# Fitting a nanobody to a Parashewanella DUF1285 protein

The binder covers a patch of a DUF1285 domain-containing protein from Parashewanella where a strand, a helix and their adjoining loops meet. Aromatic and aliphatic side chains share this surface with acidic ones. All structures and binding effects here are predicted by computation, and none is an experimental result.

Target sequence: MNKDNTAEAALRKMSSQVELCSEEVLFNIDSEGQWFYQNAPLPSKFARLFSGILKYIDQEYFLITPVEKVRVEVAAEPFKLVDYQLARDGSVNVTTSIGTEFHIESVKMFNIFDDKITCDLPNGLNASLNRACYYRYIEEFLA

Starting nanobody: DVQLQASGGGSVQAGGSLRLSCVASQNIIGSSISGWYRQVPGSQRERVALIFGDRIKYAGSVEGRFTISRDNAKNSIYLQMNNLKPEDSAVYYCRAFLRGSYWGQGTQVTVSS

Structure prediction before any mutation:
């Protein structure tokens, strides 16, 4: 059975069975930003696709289309940053563990805490730096 | 609004010791990255010591001689400075990072040869 077809079939099934899909938590994102569907790892290209309709509303995460919304269980932050590149104009390009990229206007969008550094993203979302980026950030910006 | 109050500076002969203290006006030290910086007139402010989680990082020039610590119950961080050298003379600032950055007003340390 082709893994790529499982995620596509699930999306079409959710569209045809609006009320049933809204009651079950079929998607989860672990503490490393990895996506799962019904406890099976989701291939990165589908994780990227679904991350584009992910929203944080009233302290819950949803995949939202015009016709339905589906709950996603998120262990920590929905994205994990594995790289960042500082531009000369002070903006930052960040790369997530699932291969998505975001443009951040400045390091001021980063929130520093003792145990982690997070970055605000669109749609109420956020990301956390992986350990390598966390220590790199401390060396580069807290010097 | 959070304020940091640094104290404990003064004059000391080379080889001597000083202990700097920094108290935050709100209970933030246990959740923040915090540390000590110093500045000599005409130079950029430099990091001396930083404590984050269960890790500590020192500037190479002070490692083995300075010890940073924090007391979350007293909402304070400290810098024990031993075997002081004239090149340690500077204004010392405490700093806490929690979402944003907070600085203390500085305390002067002067080490005479």
């Amino acid at each position: 059975m082709n893994k790529d077809n499982t995620a596509e079939a699930a999306l079409r099934k959710m569209s045809s069975q609006v009320e049933l899909c809204s009651e079950e938590v079929l998607f989860n994102i672990d503490s490393e930003g990895q996506w799962f569907y019904q406890n099976a790892p989701l291939p990165s290209k589908f994780a990227r696709l679904f991350s584009g309709i992910l929203k944080y509303i009233d302290q819950e995460y949803f995949l939202i289309t015009p016709v339905e919304k589906v709950r996603v269980e998120v262990a920590a932050e929905p994205f994990k940053l594995v790289d960042y590149q500082l531009a000369r104009d002070g903006s930052v390009n960040v790369t997530t563990s699932i291969g998505t990229e975001f443009h951040i206007e400045s390091v001021k969008m980063f929130n520093i805490f003792d145990d982690k550094i997070t970055c605000d993203l669109p749609n109420g979302l956020n990301a956390s730096l992986n350990r390598a980026c966390y220590y790199r950030y401390i060396e580069e910006f807290l010097a | 609004d959070v304020q940091l109050q640094a104290s404990g500076g003064g004059s000391v002969q080379a080889g001597g010791s000083l202990r700097l203290s920094c108290v935050a006006s709100q209970n933030i030290i246990g959740s923040s990255i915090s540390g000590w910086y110093r500045q000599v007139p005409g130079s950029q402010r430099e990091r001396v010591a930083l404590i984050f989680g269960d890790r500590i990082k020192y500037a190479g020039s002070v490692e083995g001689r300075f010890t940073i610590s924090r007391d979350n119950a007293k909402n304070s961080i400290y810098l024990q400075m031993n075997n002081l050298k004239p090149e340690d003379s500077a204004v010392y600032y405490c700093r806490a990072f929690l979402r944003g950055s907070y600085w203390g007003q500085g305390t002067q340390v002067t080490v005479s040869s």

Numbering runs sequentially along each chain, without an antibody scheme. Mutations are always in the binder, and each variant is made from and compared with the baseline, the best design so far.

At the start, the binder's CDR1 meets target Asp114 and a hydrophobic group formed by Ile112, Phe113, Ile138 and Leu142. CDR2 lies against the target helix carrying Tyr134, Tyr135 and Glu139, while CDR3 follows the strand at Ile112 and Phe113. From the framework, Tyr37 hydrogen-bonds to the backbone of target Leu142, and Arg47 and Arg70 form salt bridges with target Glu139 and Asp114, respectively.

## The helix face and the strand edge

Q: How does Phe52Tyr + Leu98Tyr compare with the starting design?

A: It scores above it and becomes the baseline. In CDR2, Tyr52 keeps the packing on target Tyr135 and Ile138 but gives up Tyr134. In CDR3, Tyr98 rests on target Phe113, as leucine did. An aromatic partner may suit Phe113, though neither mutation is tested alone.

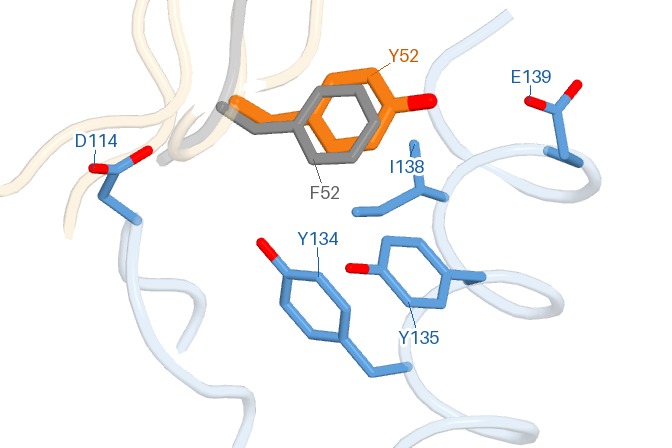
Phe52Tyr near target Tyr134, Tyr135 and Ile138, with the old side chain gray, the new one orange and target residues blue. These views use one predicted model apiece and draw its polar contacts as dashes; the text goes by what most predictions agree on, which may be fewer bonds.

Q: What comes of Ile33Asn + Arg55Ser + Arg95Leu?

A: The variant scores far below the baseline, with no reliable placement on the target. Binder Ile33 had packed against target Ile112, Phe113, Ile138 and Leu142, a hydrophobic setting that probably suits asparagine poorly. Serine also removes the side chain with which Arg55 packed on and hydrogen-bonded to target Tyr135. Arg95 only grazed target Ala143.

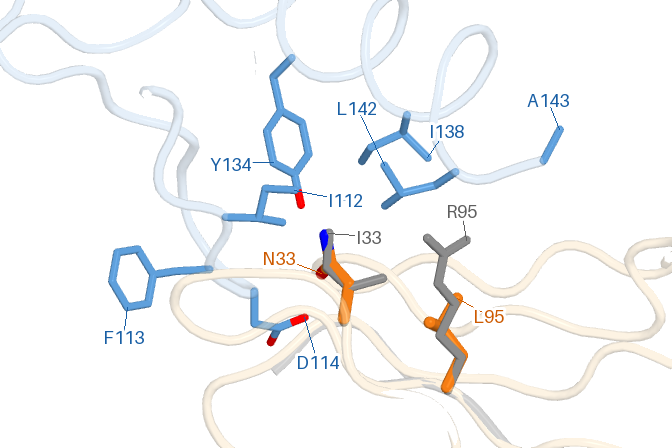
Ile33Asn and Arg95Leu on the earlier pose, with target Ile112, Ile138, Leu142 and Ala143.

Q: Where does Arg55Gly + Arg95Tyr + Arg99Gln land?

A: Far below the baseline, and its docking is uncertain. Removing binder Arg55 ends a like-charge approach to target Arg131 but sacrifices the Tyr135 contact. Arg99 had touched target Asn111, Ile112 and Phe113, while Arg95 contributed little. The shared replacement of Arg55 and Arg95 makes both suspects in this variant and the previous one.

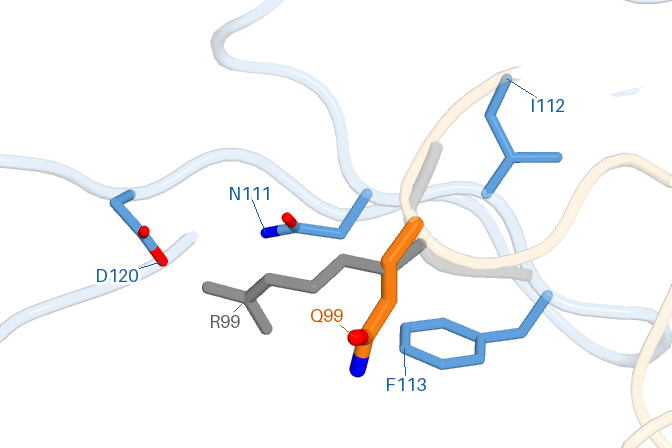
Arg99Gln on the earlier pose, beside target Asn111, Ile112 and Phe113.

Q: What is the effect of Ser31Thr + Gly53Tyr + Tyr98Asp?

A: The design scores well below the baseline and has no dependable pose. Binder Ser31 and Gly53 had hydrogen-bonded to target Asp114 through their backbones, which branching or a bulky ring might disturb. Asp98 also offers a charge where a ring had covered target Phe113.

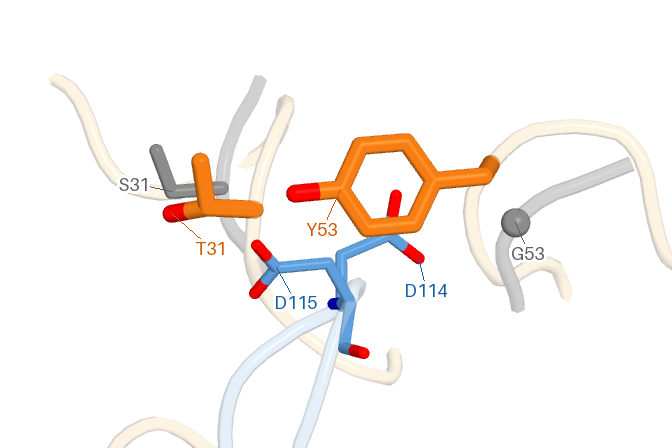
Gly53Tyr and Ser31Thr on the earlier pose, near target Asp114 and Asp115.

Q: How does Asp54Gly + Phe97Tyr + Arg99Gly fare?

A: It scores above the baseline and replaces it. Binder Tyr97 keeps the packing on target Ile112 and Leu142. Gly99 loses arginine's contacts with Asn111 and Phe113 yet retains the backbone hydrogen bond to Ile112, so that side chain appears dispensable. Position 54 has no steady contact before or after, but neighbouring Gly53 gains backbone hydrogen bonds to target Tyr134 and Tyr135. Added flexibility may let CDR2 settle against the helix.

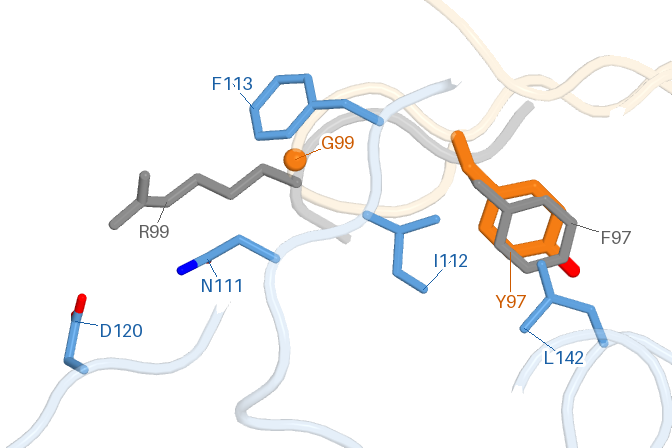
Arg99Gly and Phe97Tyr with target Asn111, Ile112, Phe113 and Leu142.

Q: What happens with Ser32His + Tyr52Asp + Arg55Leu?

A: This variant scores far below the baseline, and no convincing complex emerges. In the baseline, binder Tyr52 packs on target Tyr135 and Ile138 and now also hydrogen-bonds to Glu139. Aspartate removes the ring and would put a negative charge near that glutamate, a plausible penalty. Arg55's packing on Tyr135 and Ser32's slight touch on Asp114 are altered too.

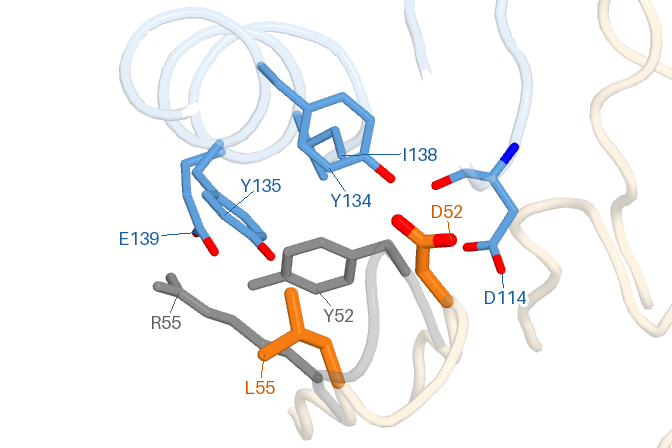
Tyr52Asp and Arg55Leu on the earlier pose, facing target Tyr135, Ile138 and Glu139.

Q: How does Ile33Leu + Tyr52Phe compare?

A: It scores below the baseline. Binder Leu33 retains target Ile112, Ile138 and Leu142 but misses Phe113. Phe52 regains Tyr134 but lacks the hydroxyl that bonded to Glu139. Elsewhere, Gly53 loses its bond to Tyr134, while new backbone pairings join Gly53 to target Asp114 and Tyr98 to target Ile112. The losses seem to outweigh the gains, suggesting that even conservative swaps matter here.

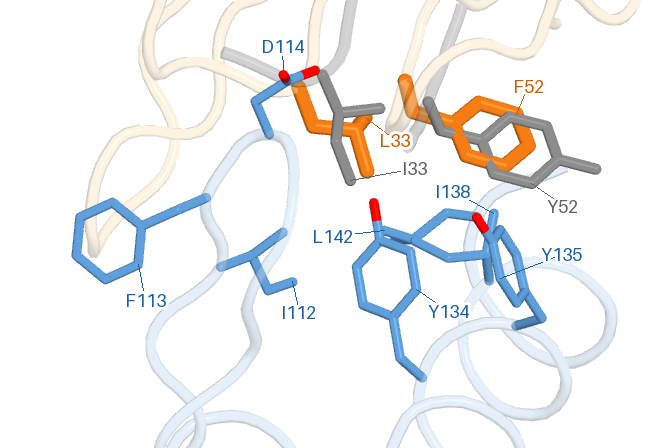
Ile33Leu and Tyr52Phe among target Phe113, Tyr134, Ile138 and Glu139.

## Around Asp114 and the neighbouring strand

Q: What does Ser31Lys + Gly53Gln + Lys57Pro do?

A: Scoring above the baseline, it is carried forward. Binder Gln53 keeps a backbone hydrogen bond to target Asp114, adds side-chain bonds to that residue's backbone and carboxylate, and packs on Asp114 and Tyr134. Lys31 preserves serine's backbone pairing with Asp114. Against this, position 53 loses its backbone bonds to the helix tyrosines, and the salt bridges from Lys57 to target Glu139 and Arg70 to target Asp114 disappear. Glutamine's network may compensate, though the credit belongs to the combination.

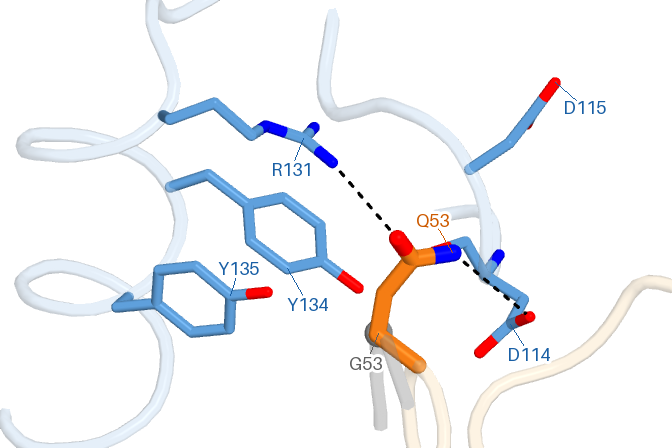
Gly53Gln beside target Asp114, Tyr134 and Tyr135.

Q: Where does Gln53Asn + Gly99Tyr fall?

A: Below the baseline. The shorter Asn53 still packs on target Tyr134 and adds a hydrogen bond to Tyr135, but bonds to Asp114 only through its backbone. Binder Tyr99 keeps the pairing with target Ile112 and adds packing on Asn111 and Phe113, and the Arg70 salt bridge returns. These gains do not rescue the variant, perhaps because glutamine's reach matters more.

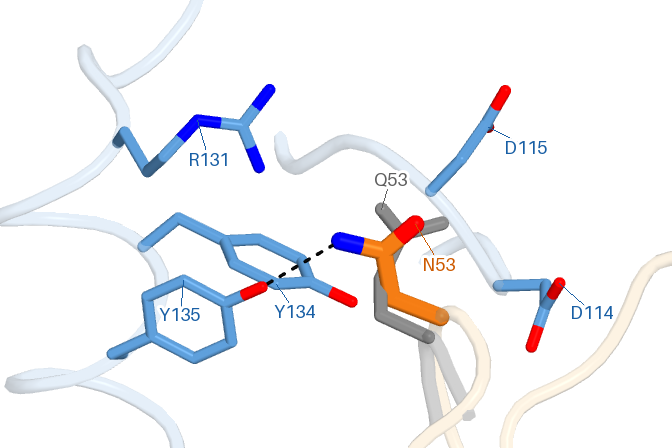
Gln53Asn near target Asp114, Tyr134 and Tyr135.

Q: What results from Arg55Leu + Tyr97Arg + Gly99Asp?

A: The variant scores far below the baseline, without a trustworthy pose. Binder Arg97 brings a charge to where a ring lay on target Ile112 and Leu142, probably a poor match. Asp99 adds another at the backbone pairing with Ile112, and Arg55 no longer covers target Tyr135.

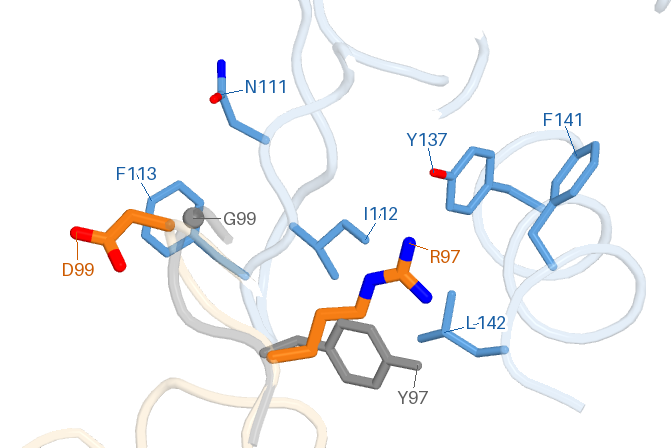
Tyr97Arg and Gly99Asp on the earlier pose, with target Asn111, Ile112 and Leu142.

Q: How does Gln53Asn + Arg55Ile + Tyr98Phe perform?

A: It scores far below the baseline. Binder Asn53 only brushes target Phe113 and Asp114, while Ile55 and Phe98 make no steady contact, leaving their former partners Tyr135 and Phe113. Asn53 stayed engaged in an earlier variant, so the other mutations may contribute, with β-branched isoleucine perhaps reshaping CDR2.

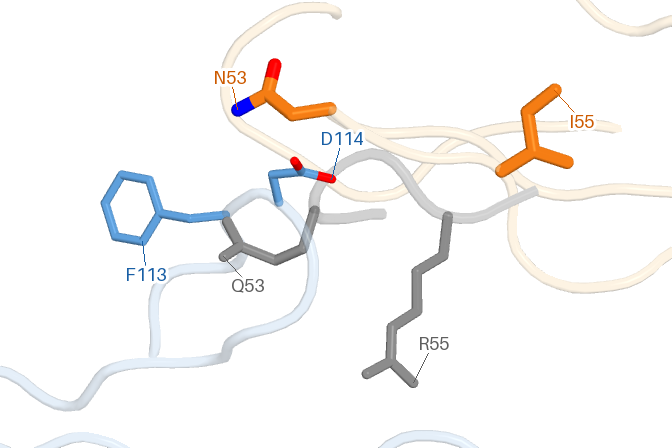
Gln53Asn and Arg55Ile, with the old binder laid onto the new pose, near target Phe113 and Asp114.

Q: What follows from Ser32Asp + Tyr52Glu + Tyr98Trp?

A: The result scores far below the baseline and cannot be placed with confidence. Binder Ser32 lay beside target Asp114 and Tyr52 bonded to Glu139, so both new acids may be repelled. The ring on target Tyr135 and Ile138 is also gone. Whether Trp98 fits against target Phe113 remains unresolved.

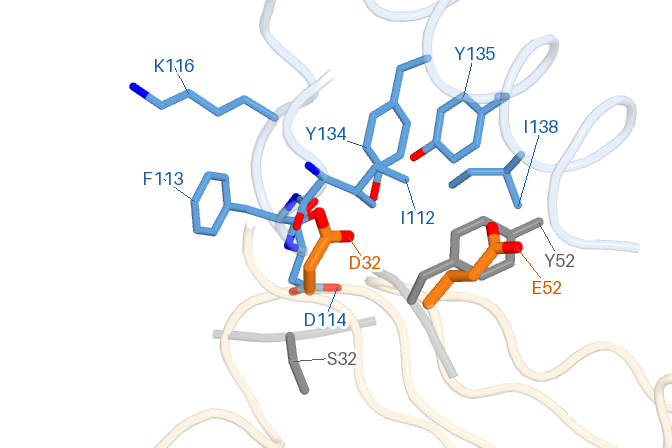
Tyr52Glu and Ser32Asp on the earlier pose, near target Asp114, Tyr135 and Ile138.

## The hydrophobic centre and its rim

Q: How does Lys31Arg + Arg55His + Tyr97His compare?

A: It scores about level with the baseline, which stays. Binder Arg31 keeps the backbone bond to target Asp114, and His97 still packs on Ile112 and Leu142, suggesting that a smaller ring can serve. His55 makes only glancing contact with target Tyr135, so arginine's packing there is evidently not essential.

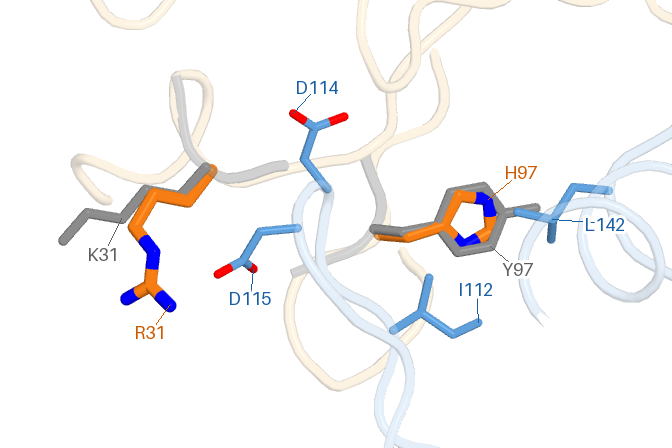
Tyr97His and Lys31Arg with target Ile112, Asp114 and Leu142.

Q: What is the outcome of Leu50Asp + Gly99Thr?

A: The pair scores far below the baseline, with no reliable pose. Binder Leu50 in CDR2 had packed on target Leu142, where a carboxylate would probably be costly to bury. Branched threonine might also strain the backbone pairing with target Ile112, although arginine and tyrosine both preserved it.

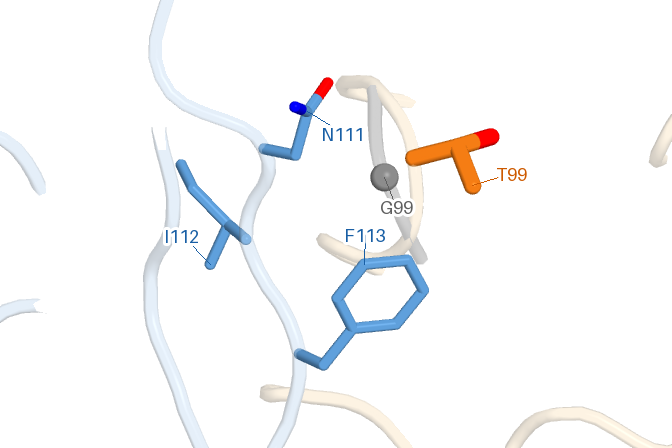
Gly99Thr on the earlier pose, beside target Asn111, Ile112 and Phe113.

Q: How does Ile33Leu + Leu50Val + Tyr98Trp do?

A: It scores far below the baseline, and its placement is uncertain. All these side chains stay hydrophobic, so shape is the likelier problem. Binder Ile33 and Leu50 both touched target Leu142, and shorter valine may leave a gap, while tryptophan may crowd target Phe113. Leu33 allowed docking earlier, making it an unlikely sole cause.

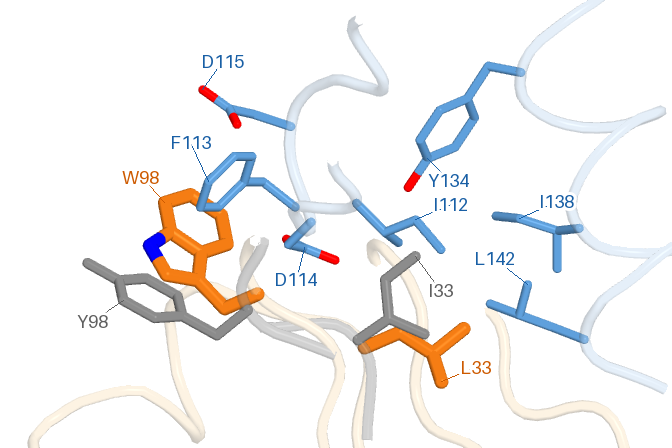
Ile33Leu and Tyr98Trp on the earlier pose, with target Ile112, Phe113, Ile138 and Leu142.

Q: What about Lys31Met + Ser32Asp + Ile33His?

A: This CDR1 variant scores far below the baseline and yields no credible complex. Binder Ile33 by now touches target Asp114 and Tyr134 as well as the hydrophobic group, and a flat, polar histidine probably fills that space badly. Asp32 may repel target Asp114, to which Lys31 had bonded through its backbone.

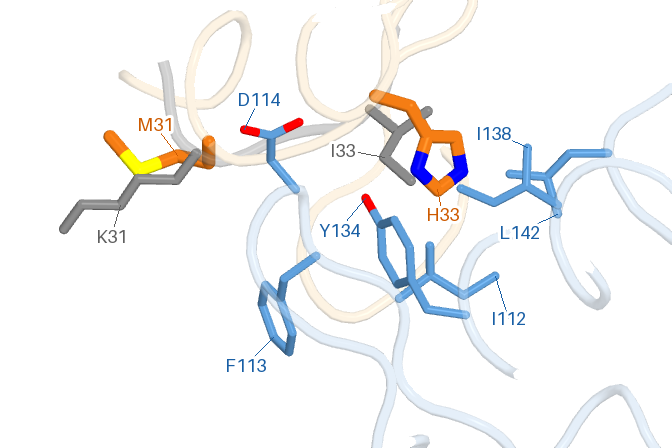
Ile33His and Lys31Met on the earlier pose, near target Phe113, Asp114, Ile138 and Leu142.

## The whole interface

The best design carries Ser31Lys + Phe52Tyr + Gly53Gln + Asp54Gly + Lys57Pro + Phe97Tyr + Leu98Tyr + Arg99Gly. It scores far above the start, and its interface is predicted with confidence.

Final nanobody: DVQLQASGGGSVQAGGSLRLSCVASQNIIGKSISGWYRQVPGSQRERVALIYQGRIPYAGSVEGRFTISRDNAKNSIYLQMNNLKPEDSAVYYCRAYYGGSYWGQGTQVTVSS

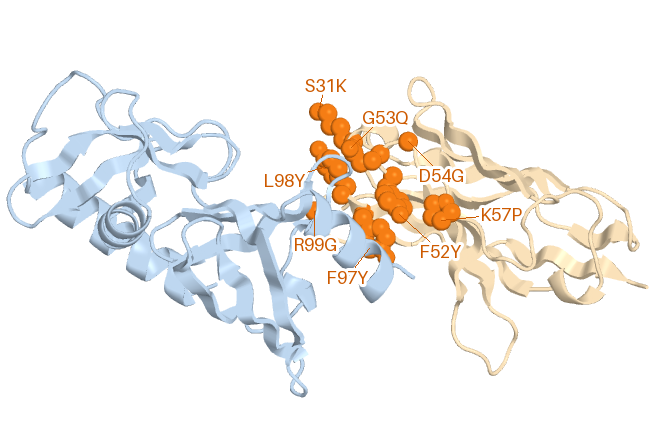
The final complex, with the target pale blue, the binder pale orange and side chains that differ from the start as orange spheres.

Because mutations came in groups, individual preferences are inferences. The predictions favor a closely fitted hydrophobic centre: binder Ile33 among target Ile112, Phe113, Ile138 and Leu142, Leu50 on Leu142, a ring at position 97, and Tyr98 on Phe113.

Around it, they favor binder Tyr52, whose ring meets the helix and whose hydroxyl reaches target Glu139, and Gln53 for hydrogen bonding to target Asp114. Binder positions 31 and 99 work through their backbones, with lysine or arginine suiting the first and glycine sufficing at the second. Framework Tyr37 and Arg47 retain their bonds to target Leu142 and Glu139.

The predictions argue against acids at binder positions 32 and 52, charges at 50, 97 and 98, and polar replacements for Ile33. At position 55, arginine or histidine is the safer choice, since every variant with a small or aliphatic residue there scores far below its baseline.